Q: The target is a sortase from Amedibacillus dolichus: MNVILHWKKGDLFYIHVLDEIYAYKVDQIDIILPDEISLYLQTEADKDWITLMTCMPYGVNTHRLLVRGERTL

The starting antibody Fv is: VH: QVQLVQSGAEVKKPGSSVKVSCKASGYPFIYFNIHWVRQAPGQGLEWIGVIRPLFDDIAYNQKFKGRATITADKSTSTAYMELSSLRSEDTAVYYCARTSVTTNPSQSMIRVWGQGTLVTVSS VL: QIQLTQSPSSLSASVGDRVTITCSASSSDYYVYWYQQKPGKAPKAWIYKNSILLSGVPSRFSGSGSGTDYTLTISSLQPEDFATYYCQQNDDYSWTFGGGTKVEIK

This is the structural model for those sequences.
Amino acid sequence: MNVILHWKKGDLFYIHVLDEIYAYKVDQIDIILPDEISLYLQTEADKDWITLMTCMPYGVNTHRLLVRGERTL
Amino acid sequence: QVQLVQSGAEVKKPGSSVKVSCKASGYPFIYFNIHWVRQAPGQGLEWIGVIRPLFDDIAYNQKFKGRATITADKSTSTAYMELSSLRSEDTAVYYCARTSVTTNPSQSMIRVWGQGTLVTVSS
Amino acid sequence: QIQLTQSPSSLSASVGDRVTITCSASSSDYYVYWYQQKPGKAPKAWIYKNSILLSGVPSRFSGSGSGTDYTLTISSLQPEDFATYYCQQNDDYSWTFGGGTKVEIK
Repeated sequence: MNVILHWKKGDLFYIHVLDEIYAYKVDQIDIILPDEISLYLQTEADKDWITLMTCMPYGVNTHRLLVRGERTL
Repeated sequence: QVQLVQSGAEVKKPGSSVKVSCKASGYPFIYFNIHWVRQAPGQGLEWIGVIRPLFDDIAYNQKFKGRATITADKSTSTAYMELSSLRSEDTAVYYCARTSVTTNPSQSMIRVWGQGTLVTVSS
Repeated sequence: QIQLTQSPSSLSASVGDRVTITCSASSSDYYVYWYQQKPGKAPKAWIYKNSILLSGVPSRFSGSGSGTDYTLTISSLQPEDFATYYCQQNDDYSWTFGGGTKVEIK
């Protein structure tokens, strides 16, 4: 496991919408270039996905880290 | 701008080896997987293998296991593919190509290709 | 491992024709990717995950399919579309290209 990735498949994250909390389980992690974003943020019918996006590496920001989760609870 | 620049054409005798280089520029080398793909004259594309510098691992097409050796030098951002025990049917253009790093590689695509290196094997 | 059969291996067509290329896969678990290659040049990424056109790909191109059967369609062939098209699938440690379909001018 590379030390610059603190996410792994199976991790949970939570999205708060008003009084509701929705859990998402990580199923895909990608390191991409900014011009690839639209390819990786495609939606699919019957899938409830949320993708978290941050710049990487810190301070240099040449890439985007995408952490995709699928709704679990 | 991301570029993959390959070493020049080579002419080789049967039974010898060739080592093709592929220098990546533009972005941190460890954020790319480097593939090797060849194409014999008038033929289709054939995947040889991939190196993943972030994970320090390599995978080969079974057809080339034992003859192909893929390596990388992170300090020079250069990948290499060496093919040994060359035969005339190894005459081809050899491409390096890159994909993004992903935990689900079945959902990745080659988007950047090197210019190709012609290797001619003749006696 | 994954096997991809493209058909036809070549075809001749005129400007303005509708062209359909097929790719049959031995596995239904993976997306199909398409590349365009012109003589003397490296392949170019063309269609992502069955049907998503890469930037700069003309809207006359479309991709479709599911299960084991996939197609690339050109609705009205243009002179710049004469090329060889390859389908591709992959998993973690196995990348396979179809045999290619050469589209030639009639």

How does it sit?

A: All structures here, and all verdicts on binding, are computed rather than measured. H: and L: mark the heavy and light chains, each numbered sequentially; unprefixed residues are the target's.

In CDR-H3, H:Val101 and H:Thr103 pair backbones with the target strand at Ile31 and Ile29. H:Tyr27 and H:Tyr31 gather around His63, while L:Tyr48 and L:Leu54 rest on helical Leu39.

Q: Judge H:Gln107His: does binding drop?

A: Yes, predicted binding drops sharply. The CDR-H3 glutamine only grazes Gln28, Tyr40 and Arg68, yet the mutant has no reliable pose. Such faint contacts don't explain the loss.

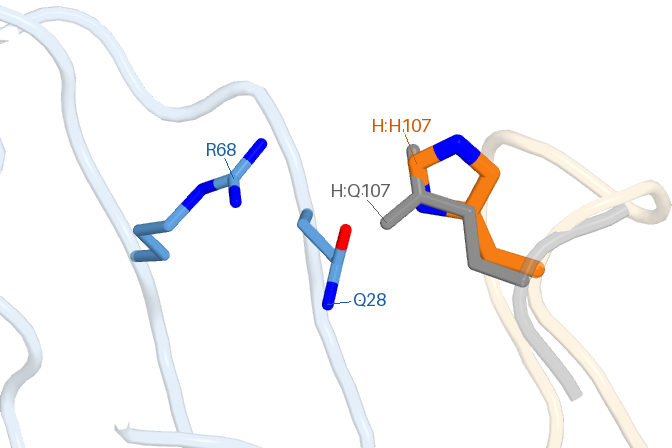
H:Gln107His near Gln28 and Arg68, with the old side chain gray, the new orange and target residues blue. In every panel, a dashed line is a polar contact in that particular model; only those that persist from model to model count as bonds in the text.

Q: Can H:Phe29Ser + H:Ser100Arg + L:Ser94Leu out-bind the template, the best design so far?

A: Yes, it is predicted to, and becomes the template. H:Ser100 touches Ile32 and hydrogen-bonds to Glu36; arginine lies against Asp30, Ile32 and Tyr40 and salt-bridges Asp30, though H:Arg111 loses its bridge to Asp35. The other two positions make no lasting contact, so arginine's reach is a plausible but unisolated cause.

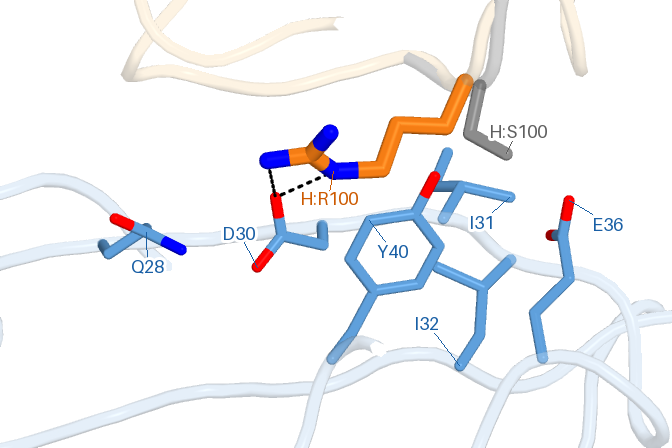
H:Ser100Arg with Asp30, Ile32, Glu36 and Tyr40.

Q: After H:Arg100Phe + L:Tyr31Phe + L:Leu54Met, does it attach better?

A: No, far less well in the model, with no dependable placement. Phenylalanine cannot keep the Asp30 salt bridge, while the original light-chain residues only brush Glu44 and Leu39. No single mutation can be blamed.

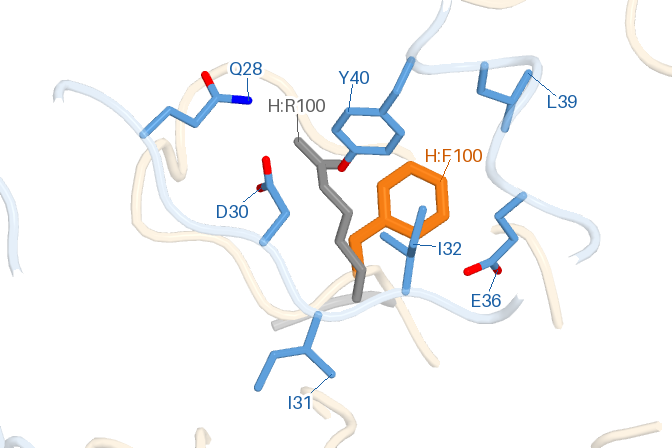
H:Arg100Phe with Asp30, Ile32 and Tyr40.

Q: Judge H:Thr103Leu: does binding fall?

A: Yes, computed binding falls steeply, leaving the pose uncertain. Threonine nestles against Lys9 and Ile29 and hydrogen-bonds to the Ile29 backbone. Leucine lacks that hydroxyl and may crowd the paired strands.

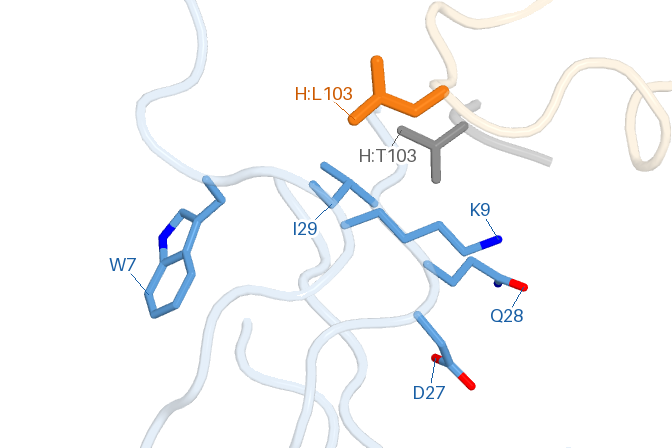
H:Thr103Leu beside Lys9, Gln28 and Ile29.

Q: Can H:Phe32Glu + H:Arg100Glu out-bind the template?

A: Yes, by prediction it can, and both mutations carry forward. H:Glu32 hydrogen-bonds to His63, where phenylalanine has no stable contact. H:Glu100 stays against Ile32 and Tyr40 and hydrogen-bonds to the latter, but puts a negative charge near Asp30. The new bonds, with added packing by H:Arg98 and H:Thr103, may outweigh that repulsion.

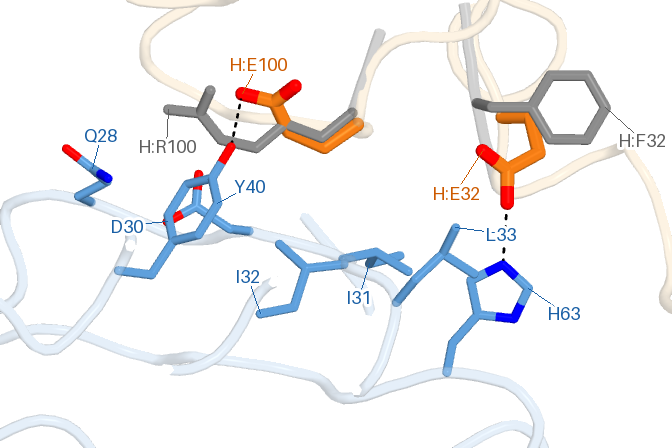
H:Phe32Glu + H:Arg100Glu with Asp30, Tyr40 and His63.

Q: With H:Thr103Val + L:Tyr48Met, is attachment better?

A: No, predicted attachment is much weaker. Methionine still meets Leu39, and valine preserves the backbone pairing but loses the side-chain bond to Ile29. H:Asn104 also switches its hydrogen bond from Gln28 to Lys9. Valine matches threonine in size, which points to the hydroxyl, although methionine may contribute.

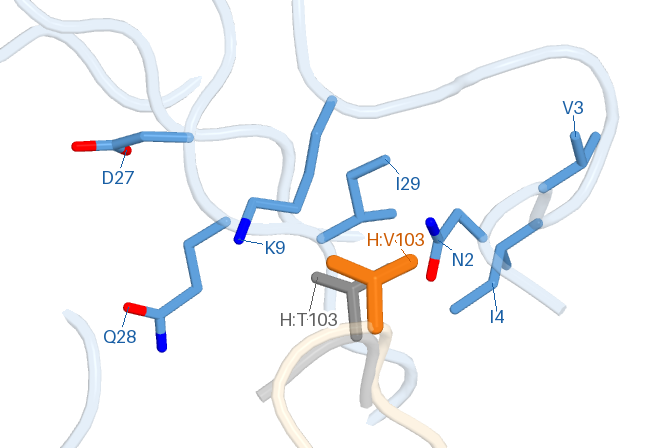
H:Thr103Val among Ile4, Lys9, Gln28 and Ile29.

Q: Judge H:Glu100His: does binding drop?

A: No, modelled binding climbs, making this the template. Histidine hydrogen-bonds to both Asp30 and Tyr40 and fits against Ile31 and Ile32, while L:Tyr48 regains contact with Tyr40. Replacing a repelling charge with a partner for Asp30 probably explains the gain.

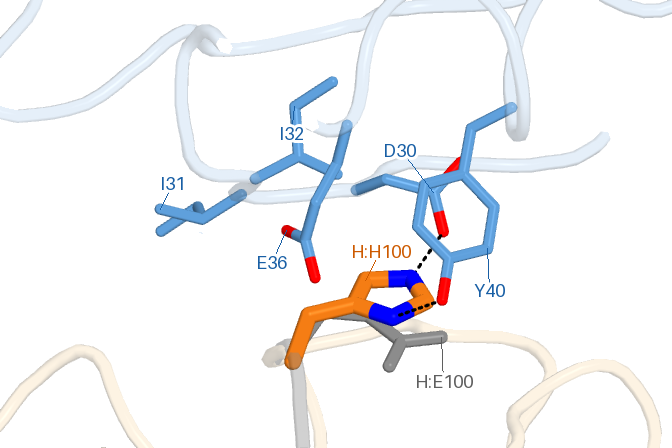
H:Glu100His with Asp30, Ile31, Ile32 and Tyr40.

Q: Can L:Leu54Tyr out-bind the template?

A: No, it is predicted to fall short. Both side chains lean on Leu39 from CDR-L2, so the contacts leave the loss unexplained.

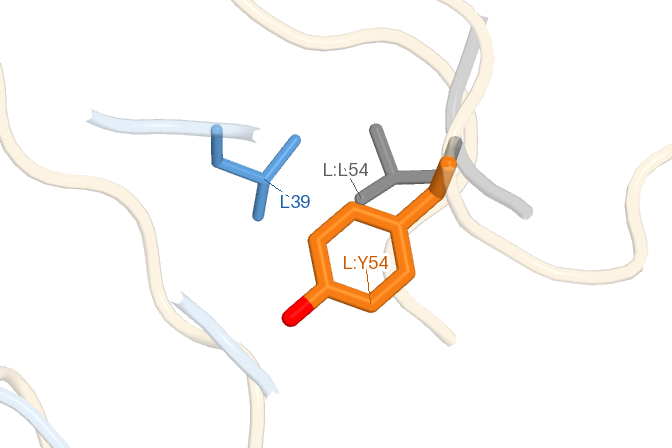
L:Leu54Tyr beside Leu39.

Q: After H:Arg52Lys + H:Asp57Gly, does it attach better?

A: No, expected binding is about as before, and the template stays. These CDR-H2 positions give up only glancing contacts with Met1, which seem dispensable, as does the lost bond from H:Asn104 to Lys9.

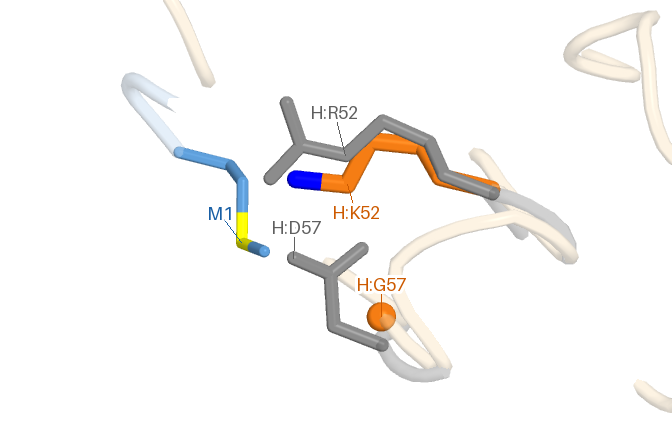
H:Arg52Lys + H:Asp57Gly near Met1.

Q: Judge H:Tyr31Gln + L:Tyr48Glu: does binding weaken?

A: Yes, greatly in the prediction, and the pose shifts. H:Tyr31 covers Ile31, Met56, Pro57 and His63, whereas glutamine merely skims Val3. L:Glu48 keeps Leu39 but loses Tyr40, and H:Glu32 loses its His63 bond. Both mutations remove rings from largely nonpolar surfaces, so either could be responsible.

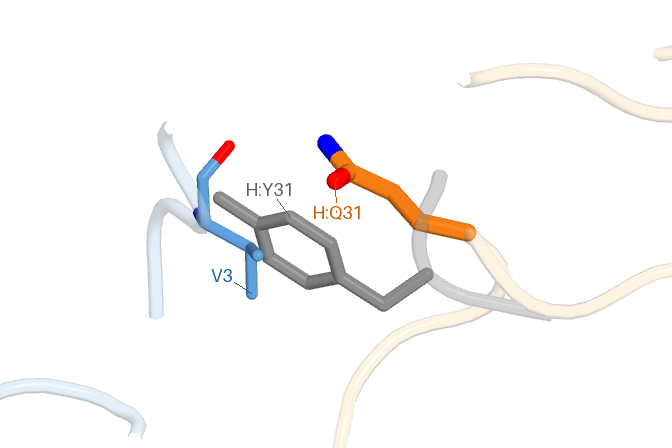
H:Tyr31Gln near Val3, with the old binder overlaid on the new pose.

Q: Can H:Tyr31Thr + H:Thr103Trp out-bind the template?

A: No, it falls far short computationally, without a trustworthy pose. Threonine is probably too short to span Ile31, Met56 and Pro57, and tryptophan puts bulk where a hydroxyl bonds to Ile29. Their effects cannot be separated.

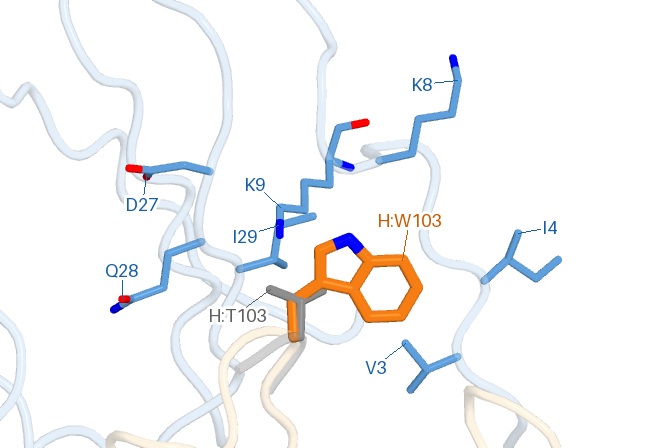
H:Thr103Trp with Ile4, Lys9 and Ile29.

Q: With H:Glu32Leu + H:Arg52Asp + H:Gln107His, does it attach better?

A: No, less well by prediction. Leucine forfeits the His63 hydrogen bond, one possible cause, and H:Asp52 drops a faint touch on Met1. H:His107 grazes Gln28 and Tyr40 just as glutamine does, but this mutation hurts the starting design on its own and may contribute here.

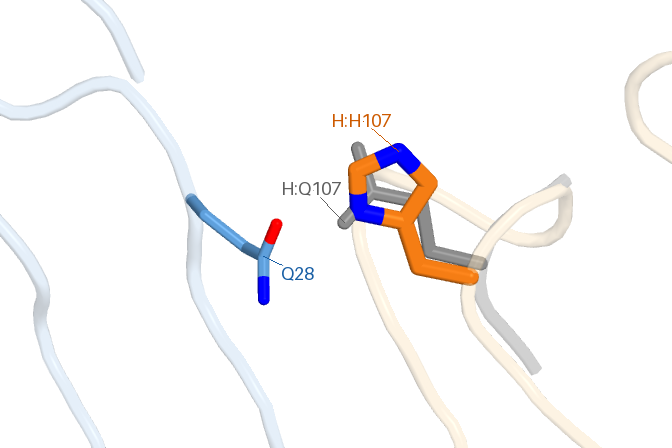
H:Gln107His beside Gln28.

Q: Judge H:Tyr31Asn + H:Thr102Phe + H:Gln107Leu: does binding drop?

A: Yes, predicted binding plunges, and no convincing pose emerges. The design removes the ring on Met56 and Pro57, the H:Thr102 hydroxyl that bonds to Asp30, and the glutamine skirting Gln28. Any of these could matter.

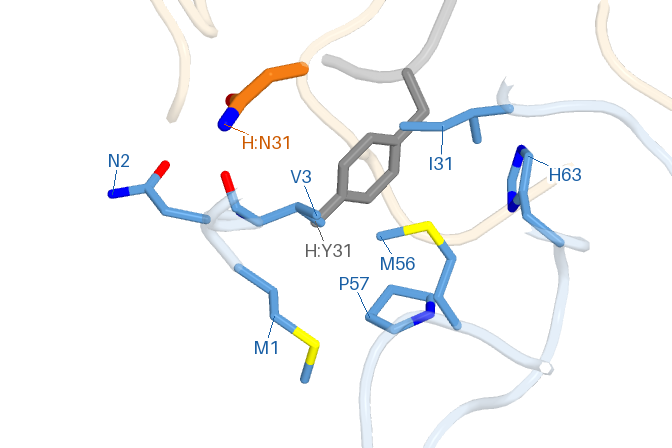
H:Tyr31Asn with Ile31, Met56, Pro57 and His63.

Q: Can H:Phe55Tyr out-bind the template?

A: No, modelled binding is weaker. Phenylalanine in CDR-H2 sits on Met1 and Ile4, while tyrosine holds neither, and H:Val101 and H:Thr103 also lose Ile4. The added hydroxyl seems ill suited to this greasy patch.

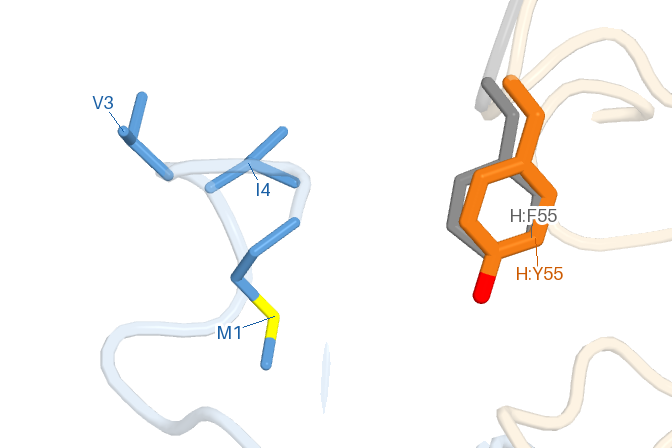
H:Phe55Tyr near Met1, Val3 and Ile4.

Q: After H:His100Tyr, is attachment better?

A: No, it is predicted to be far poorer. Tyrosine still touches Ile32 and Tyr40 but hydrogen-bonds to Glu36 instead of Asp30 and Tyr40, and H:Arg98 loses both its Leu33 contact and its Glu36 salt bridge. The longer side chain apparently disturbs that network.

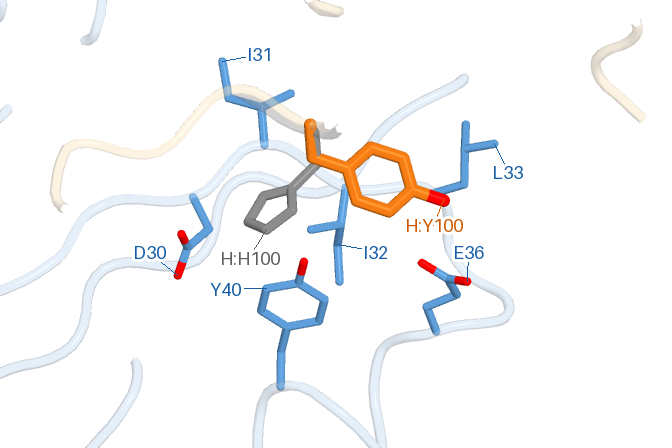
H:His100Tyr with Asp30, Leu33, Glu36 and Tyr40.

Q: Which design is best overall?

A: The one carrying H:Phe29Ser + H:Phe32Glu + H:Ser100His + L:Ser94Leu, predicted to bind far better than the start, with a confidently modelled interface.

Its sequence is: VH: QVQLVQSGAEVKKPGSSVKVSCKASGYPSIYENIHWVRQAPGQGLEWIGVIRPLFDDIAYNQKFKGRATITADKSTSTAYMELSSLRSEDTAVYYCARTHVTTNPSQSMIRVWGQGTLVTVSS VL: QIQLTQSPSSLSASVGDRVTITCSASSSDYYVYWYQQKPGKAPKAWIYKNSILLSGVPSRFSGSGSGTDYTLTISSLQPEDFATYYCQQNDDYLWTFGGGTKVEIK

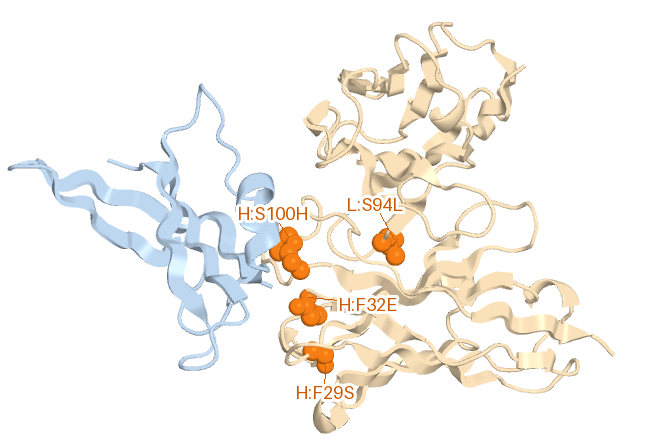
The final complex, with the target pale blue, the binder pale orange and side chains differing from the start as orange spheres.

Q: What does this target want from a binder?

A: The predictions favor a CDR-H3 that pairs with the strand from Ile29 to Ile31, using H:Val101 and a small, hydroxyl-bearing H:Thr103. They favor polar partners alongside it: H:His100 linking Asp30 and Tyr40, H:Thr102 at Asp30, H:Arg98 and H:Arg111 at Glu36, and probably H:Glu32 at His63. The nonpolar patches suit H:Tyr31 on Met56 and Pro57, H:Phe55 on Met1 and Ile4, and L:Tyr48 and L:Leu54 on Leu39.

They disfavor hydrophobic replacements for H:Thr103, histidine for H:Gln107, and tyrosine for H:His100, H:Phe55 or L:Leu54. Smaller polar replacements for H:Tyr31 also fare badly, though they appear only alongside other mutations.